# Shaping a minibinder for a DUF2750 protein

Our target was a DUF2750 domain-containing protein from Gammaproteobacteria.

Target sequence: MTYKLNDKQFESIQKLADHERYDYFLKKVADWEEIWSLHSPEGWVELSSSDGEECLPIWPHPDFAKAWAVDDWSDCQPKAITLEVWLERWTPGLERDNTMLAVFPVDEEEGLVVAPSELKEAILGELEQG

Starting binder: MRRVKLKKINSSENTIKRKVKLPSGEKVIVKIRLFQPKDKWVLKIQIFDENEIYIASALHVITIPLN

Backbone model:
């Protein structure tokens, strides 16, 4: 189950700067305890960074993920991972895979990339909410 | 945290994906990739459950003497 996102909210959030979308991502993931990525018949979507790193793109809501999935990605579907499974299985798996995370990209050419352990620390910090 | 350019990884040619039944009876998906991100070859083995959620993985840096 995921939170409601109307057209005005969608448009407003998409226009945020990358660090603001990162903060929004943390808050929504902490509140709703799910992370979204894109999945195709070939598996989870994979990107590379300009530094040669493999990246997994992630979003706080399926509408954002689907909006990103244009052109070569148009046959992808949003797929959710619960926060519990993310922290327990995905974070250590991605660390072992040397896979970074592209958090809430809004276009196909640029993204804000973080390490899985860095994201885990940030989410845990948000859950403790100072 | 870094702002970087992103691009699609287009090659599935170096990827093998198979459904496997473990001795325990559990069915898993095994994904094996062999690729060269820089100067060294990397063998990546990932195991997912039937819903494609991570179970386990291994990553090895190997030498392939190809001339």
């Amino acid at each position: 189950m995921t939170y409601k996102l109307n057209d005005k909210q969608f448009e407003s959030i998409q226009k945020l700067a990358d660090h603001e979308r990162y903060d929004y991502f943390l808050k929504k993931v902490a509140d709703w305890e799910e992370i979204w990525s894109l999945h195709s018949p070939e598996g989870w979507v994979e990107l590379s960074s300009s530094d040669g790193e493999e990246c997994l793109p992630i979003w706080p809501h399926p509408d954002f993920a689907k909006a990103w999935a244009v052109d070569d990605w148009s046959d992808c579907q949003p797929k959710a991972i619960t926060l519990e499974v993310w922290l327990e299985r995905w974070t250590p798996g991605l660390e072992r895979d040397n896979t970074m995370l592209a958090v809430f990209p809004v276009d196909e050419e640029e993204g804000l990339v973080v390490a899985p352990s860095e994201l885990k620390e940030a989410i845990l910090g948000e859950l403790e909410q100072g | 945290m870094r702002r970087v350019k992103l691009k699609k990884i287009n090659s599935s040619e170096n990827t093998i994906k198979r459904k496997v039944k473990l001795p325990s009876g559990e069915k898993v998906i095994v994904k094996i990739r062999l690729f060269q991100p820089k100067d060294k070859w990397v063998l990546k083995i990932q195991i997912f459950d039937e819903n494609e959620i991570y179970i386990a993985s291994a990553l090895h840096v190997i030498t392939i003497p190809l001339n």

Every structure and binding outcome here came from computation, and none from measurement.

## 1. V4->L

We began with V4->L, and the binder was predicted to perform like the starting design. In the binder's first strand, V4 rested against target S49 and V113, with a backbone hydrogen bond to G111. Leucine kept all that and also reached target D51, but the extra contact brought no clear benefit, so valine stayed.

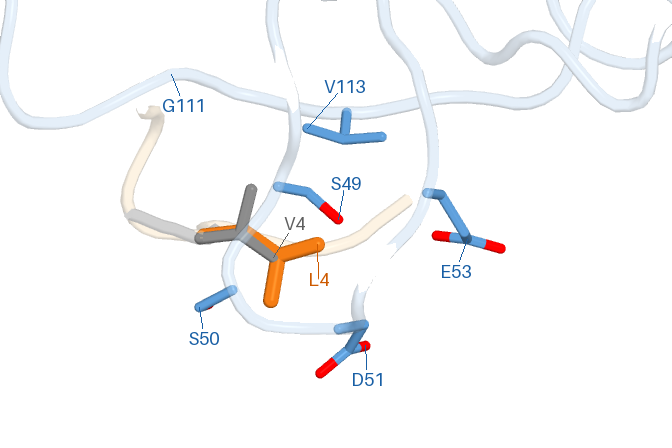
V4->L near target S49, D51, G111 and V113, with the old side chain in gray, the new one in orange and target residues in blue. Throughout, dashed lines are the polar contacts of just the one model drawn; the description keeps to bonds found in a majority of the models.

## 2. V4->T/I9->K/K44->Y

With V4->T/I9->K/K44->Y, predicted target engagement fell below that of the starting design, which we kept. The variant could not be placed reliably, so consider what had been there. Binder I9, in a loop, lay against target E46, L47, S48 and E54, while binder K44, in the fourth strand, formed a salt bridge with that same E54. Losing the hydrophobic packing or the charge pair could have hurt, as could the more polar threonine at position 4.

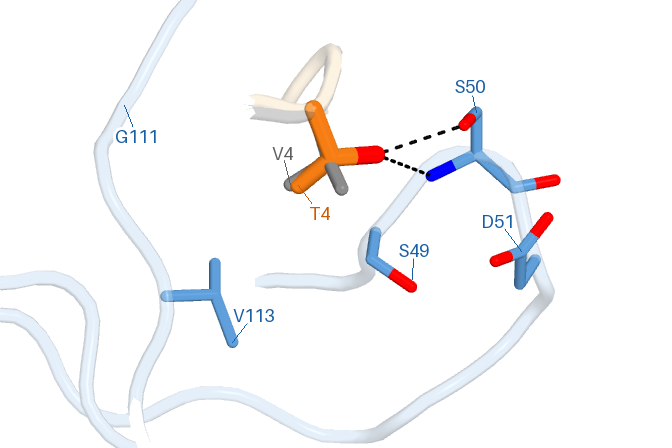
V4->T beside target S49, G111 and V113.

## 3. Q46->R

On this prediction, Q46->R would make binding stronger. In the binder's fourth strand, glutamine had hydrogen-bonded to target D97. Arginine gave up that bond, still leaned on D97, and formed a salt bridge with target E46, which binder R33 released. A long, positive side chain probably suited the space between two acids. Elsewhere, binder K8 traded a hydrogen bond to target D72 for a salt bridge. We carried R46 forward.

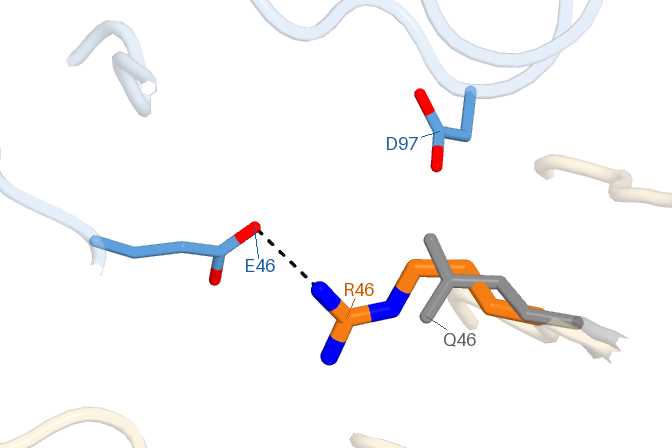
Q46->R with target E46 and D97.

## 4. V4->L/L6->N/R46->N

Next came V4->L/L6->N/R46->N, predicted to underperform the best design so far by a wide margin. No dependable bound arrangement emerged. Binder L6 had nestled against target L47, A102, E110 and G111, and polar asparagine was probably a poor substitute there. The binder also lost the charge at position 46 that had paired with target E46. Either loss could have mattered, and we kept none of these changes.

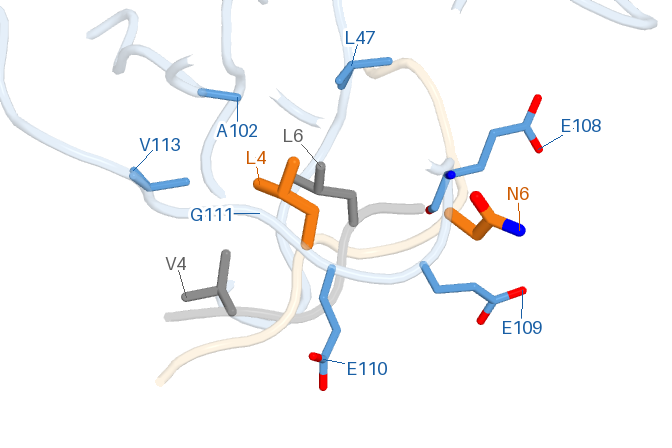
V4->L and L6->N, laid onto the earlier design's pose, near target L47, A102, G111 and V113.

## 5. R3->Q/V4->I/L59->P

The computed effect of R3->Q/V4->I/L59->P was a large drop in engagement, and we set it aside. Its position on the target was uncertain. Previously, binder R3 had paired with target D18, and binder L59 had touched target D97 and N98. Glutamine removed a charge, and proline, lacking a backbone NH, may have disturbed the fifth strand. We could not separate those effects from that of isoleucine.

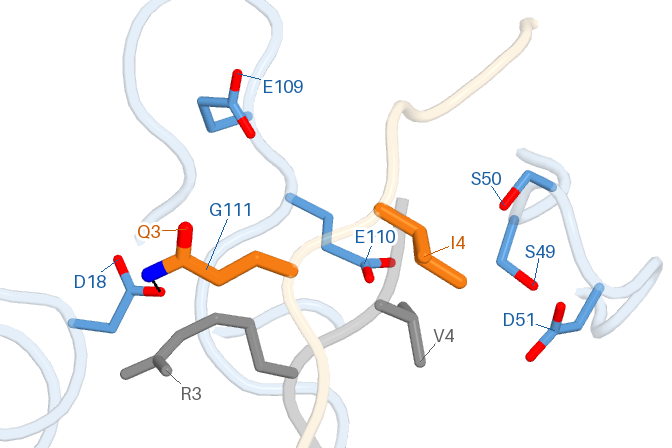
V4->I and R3->Q near target D18, S49 and G111.

## 6. F48->Y

F48->Y, by prediction, would make binding weaker. Both rings, projecting from the binder's fourth strand, sat against target W44. Farther away, binder K8 lost its salt bridge to target D72 and binder K17 its hydrogen bond to target P41, while binder R46 gained one to target T99. The local contacts did not explain the cost of the added hydroxyl. Phenylalanine stayed.

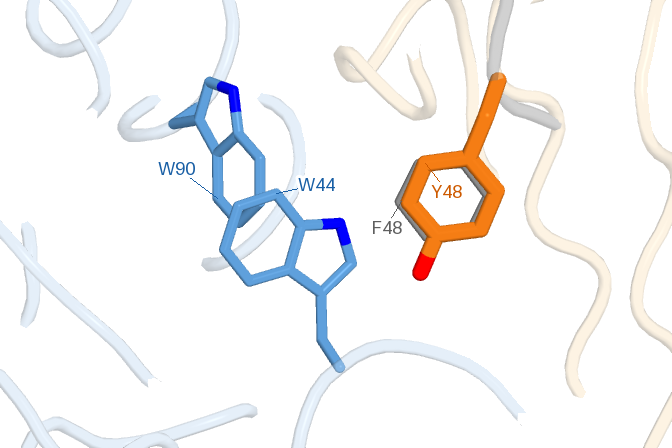
F48->Y beside target W44 and W90.

## 7. I53->N

We assessed I53->N, and the binder was predicted to outperform the best design so far by a large margin. In this binder loop, isoleucine had pressed against target V85, R89 and W90. Asparagine still touched V85, but it hydrogen-bonded to W90, and the backbones of binder N53 and Y54 both bonded to target R89.

Notice that tryptophan, however hydrophobic, also offers a ring NH. A small polar residue apparently made better use of this helical patch than packing alone had. N53 joined R46 in the design.

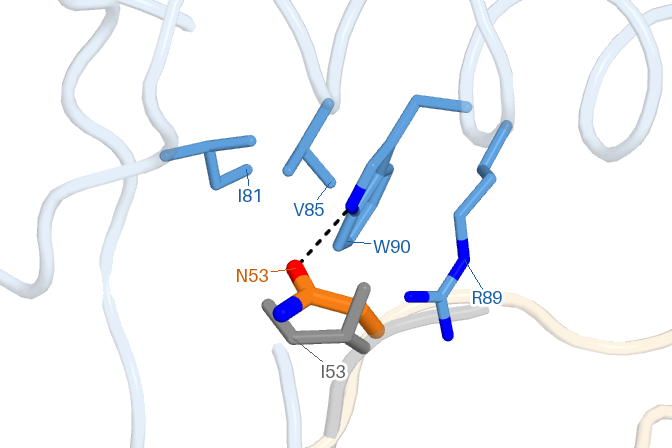
I53->N among target I81, V85, R89 and W90.

## 8. K21->E

K21->E left modelled engagement comparable to that of the best design so far. Neither residue, in the binder's second strand, made a lasting contact with the target. That probably explained why even a charge reversal mattered so little. We retained lysine.

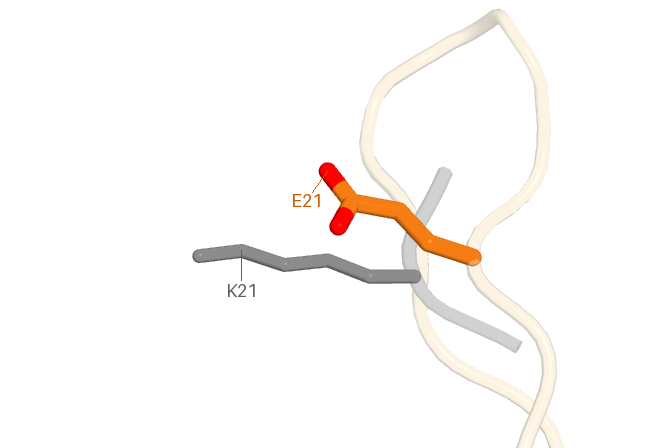
K21->E, with no target residue near enough to draw.

## 9. V4->L

On this prediction, V4->L in the updated binder would leave binding about the same. Leucine again added a contact with target D51. Meanwhile, binder F35 slipped away from target E54, and binder K44 lost a hydrogen bond to target T99. For a second time, extra bulk alone offered no clear advantage, and valine remained.

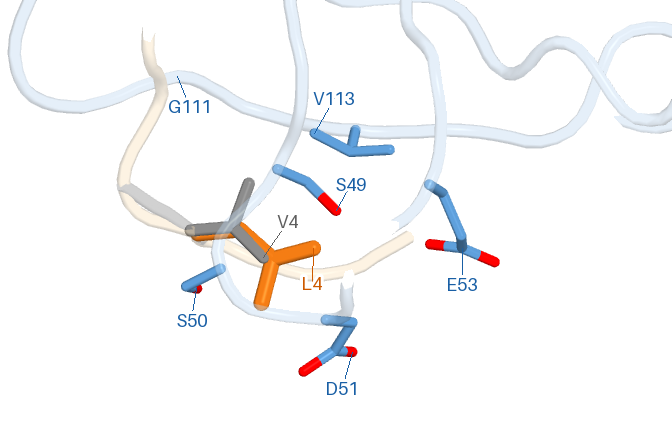
V4->L alongside target S49, D51 and V113.

## 10. E52->D

With E52->D, the binder was expected to perform like the best design so far. The shorter acid preserved this loop's hydrogen bonds and packing with target H39 and W44, although binder F48 lost touch with W44. The site seemed to accept either length, and we stayed with glutamate.

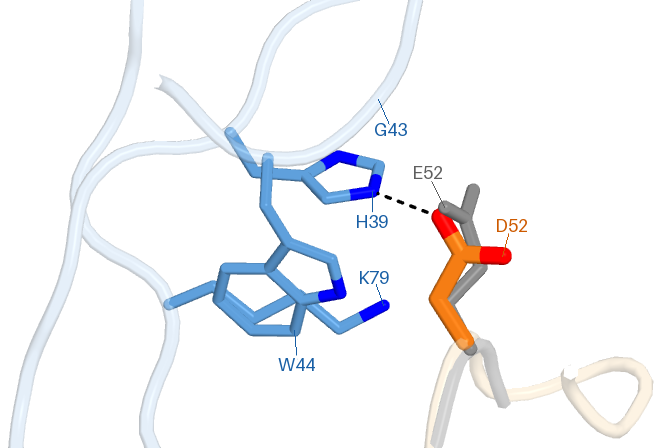
E52->D near target H39, G43, W44 and K79.

## 11. V4->A

V4->A had little effect on predicted engagement. Alanine gave up the side-chain contacts with target S49 and V113 but held the backbone hydrogen bond to G111. Put that beside the leucine results, and the strand pairing appeared to matter more here than side-chain size. Alanine was not carried forward.

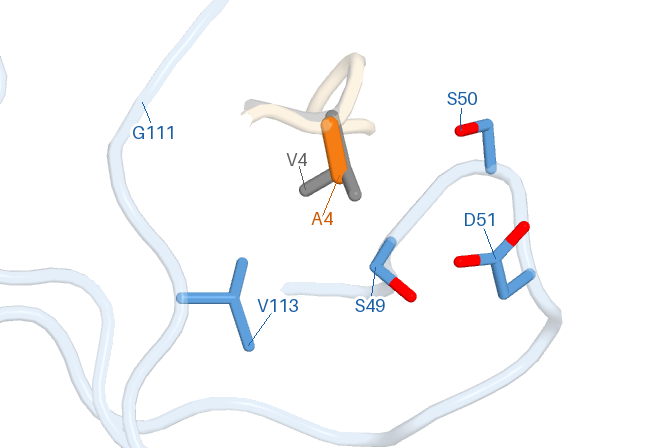
V4->A with target S49, G111 and V113.

## 12. V4->L/S11->Q/F48->L

Together, V4->L/S11->Q/F48->L were predicted to make binding stronger. Binder L4 reached target D51 as before. In the binder loop, S11 had only grazed target E46, whereas the longer glutamine hydrogen-bonded to the backbone of target W44. Binder L48 gave up the contact that phenylalanine had made with that tryptophan.

Binder R46 also gained a salt bridge with target D97 and a hydrogen bond to T99. Since V4->L alone had been neutral, the new polar bonds offered a plausible explanation, but no single change could claim the credit. We carried all three forward.

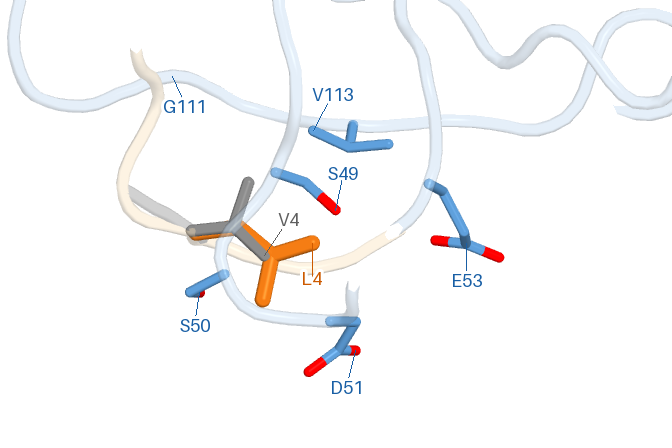
V4->L near target S49, D51, G111 and V113.

## 13. S12->D/F35->L/L59->F

We assessed S12->D/F35->L/L59->F, and its computed performance resembled that of the best design so far. Binder F59 added contact with target N98 and a backbone hydrogen bond to R96. Against that, binder D12 put a negative charge near target E42, and binder L35, in the third strand, only brushed target E54, where phenylalanine had packed. Gains and losses may have cancelled, and none of the changes was adopted.

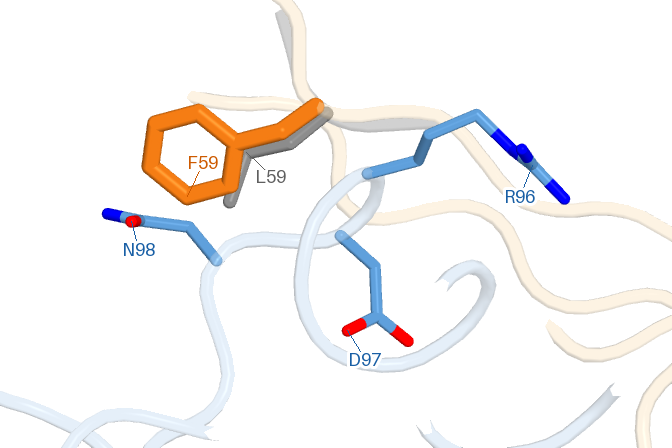
L59->F beside target R96, D97 and N98.

## 14. L6->F/K44->L/S57->H

Predicted engagement fell sharply with L6->F/K44->L/S57->H, so the design stayed as it was. The variant gave no trustworthy picture of the complex. Binder K44 had bridged target E46 and E54 and hydrogen-bonded to T99, none of which a leucine side chain could do. Larger rings might also have crowded the places where binder L6 met target L47 and binder S57 met target G93. The blame could not be apportioned.

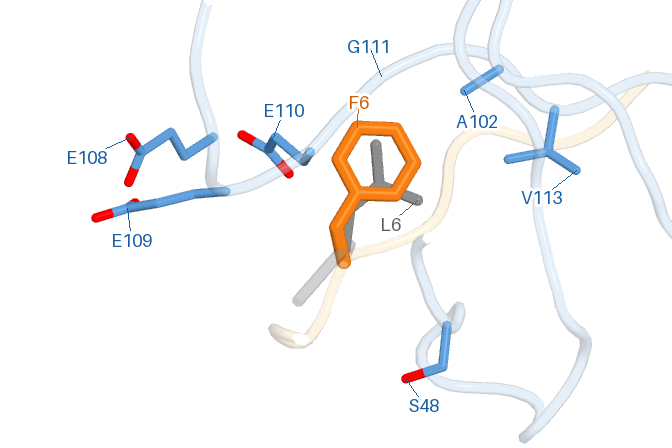
L6->F near target A102, E109, E110 and G111.

## 15. V42->I

On this prediction, V42->I would make no real difference to binding. Neither side chain, in the binder's fourth strand, engaged the target consistently, so an added carbon presumably had little to act on. Binder L6 picked up a contact with target A102 without evident benefit, and we kept valine.

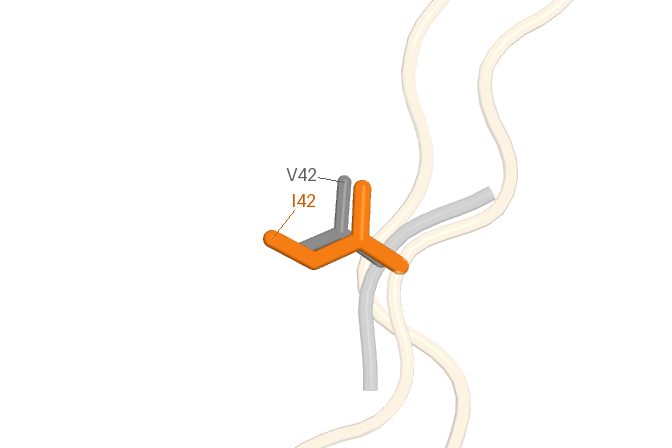
V42->I, with no target residue within drawing distance.

## 16. R3->N/I9->Q/K44->S

With R3->N/I9->Q/K44->S, the binder was predicted to fall far short of the best design so far. Binder N3 made a hydrogen bond to target D18 in place of a salt bridge. Binder Q9 found new hydrogen bonds to target L47, S48 and E54, but lost the backbone pairing with E46. Binder S44 surrendered the salt bridges to target E46 and E54, and binder L4 lost its backbone bond to target G111.

The added hydrogen bonds apparently could not repay the lost charge pairs and loosened strand pairing. We discarded all three changes.

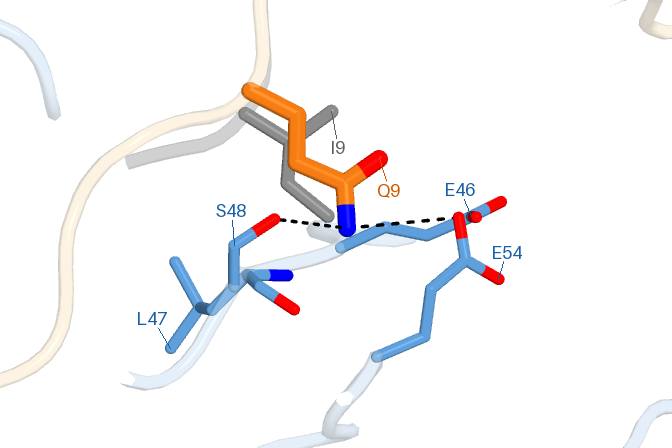
I9->Q among target E46, L47, S48 and E54.

## The overall best design

The best design was variant 12, carrying V4->L/S11->Q/Q46->R/F48->L/I53->N relative to the start. It was predicted to bind far better than the starting binder, with a confidently modelled interface.

Final sequence: MRRLKLKKINQSENTIKRKVKLPSGEKVIVKIRLFQPKDKWVLKIRILDENENYIASALHVITIPLN

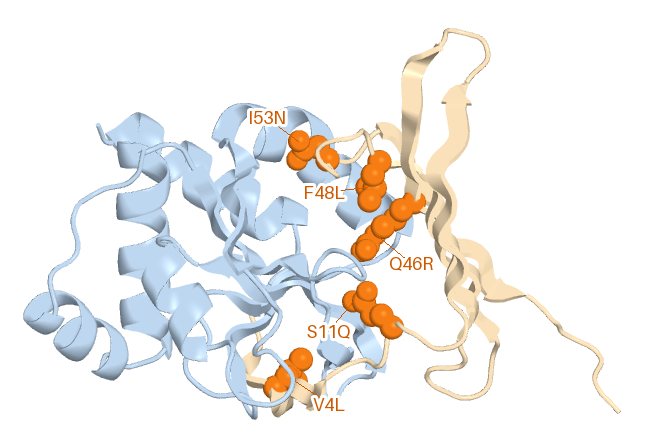
The whole final complex, with the target in pale blue, the binder in pale orange and the side chains that differ from the start as orange spheres.

## What this target wanted from a binder

So what did the predictions favor? First, they favored a binder whose opening strand paired with the target's backbone, supported by R2 and R3 facing target acids and by aliphatic side chains at L6 and I9. Binder position 4 accepted alanine, valine or leucine.

Second, they favored long, positive side chains at binder positions 44 and 46, facing target E46, E54 and D97. Arginine at 46 had the support of a single change, while the case for K44 rested on its contacts and on combined changes.

Third, they favored well-placed hydrogen bonds from the binder's loops, above all from N53 to target R89 and W90. Beside it, binder Y54 supplied aromatic packing, and either acid served at position 52. Binder Q11 and L48 were favored only as part of a group.

The predictions argued against tyrosine at binder position 48, and against combinations that removed the charges at 3, 44 or 46, replaced L6 or I9, or put histidine at 57 or proline at 59. Those changes were never tested singly, but every variant that removed a positive charge facing the target's acids was predicted to bind worse.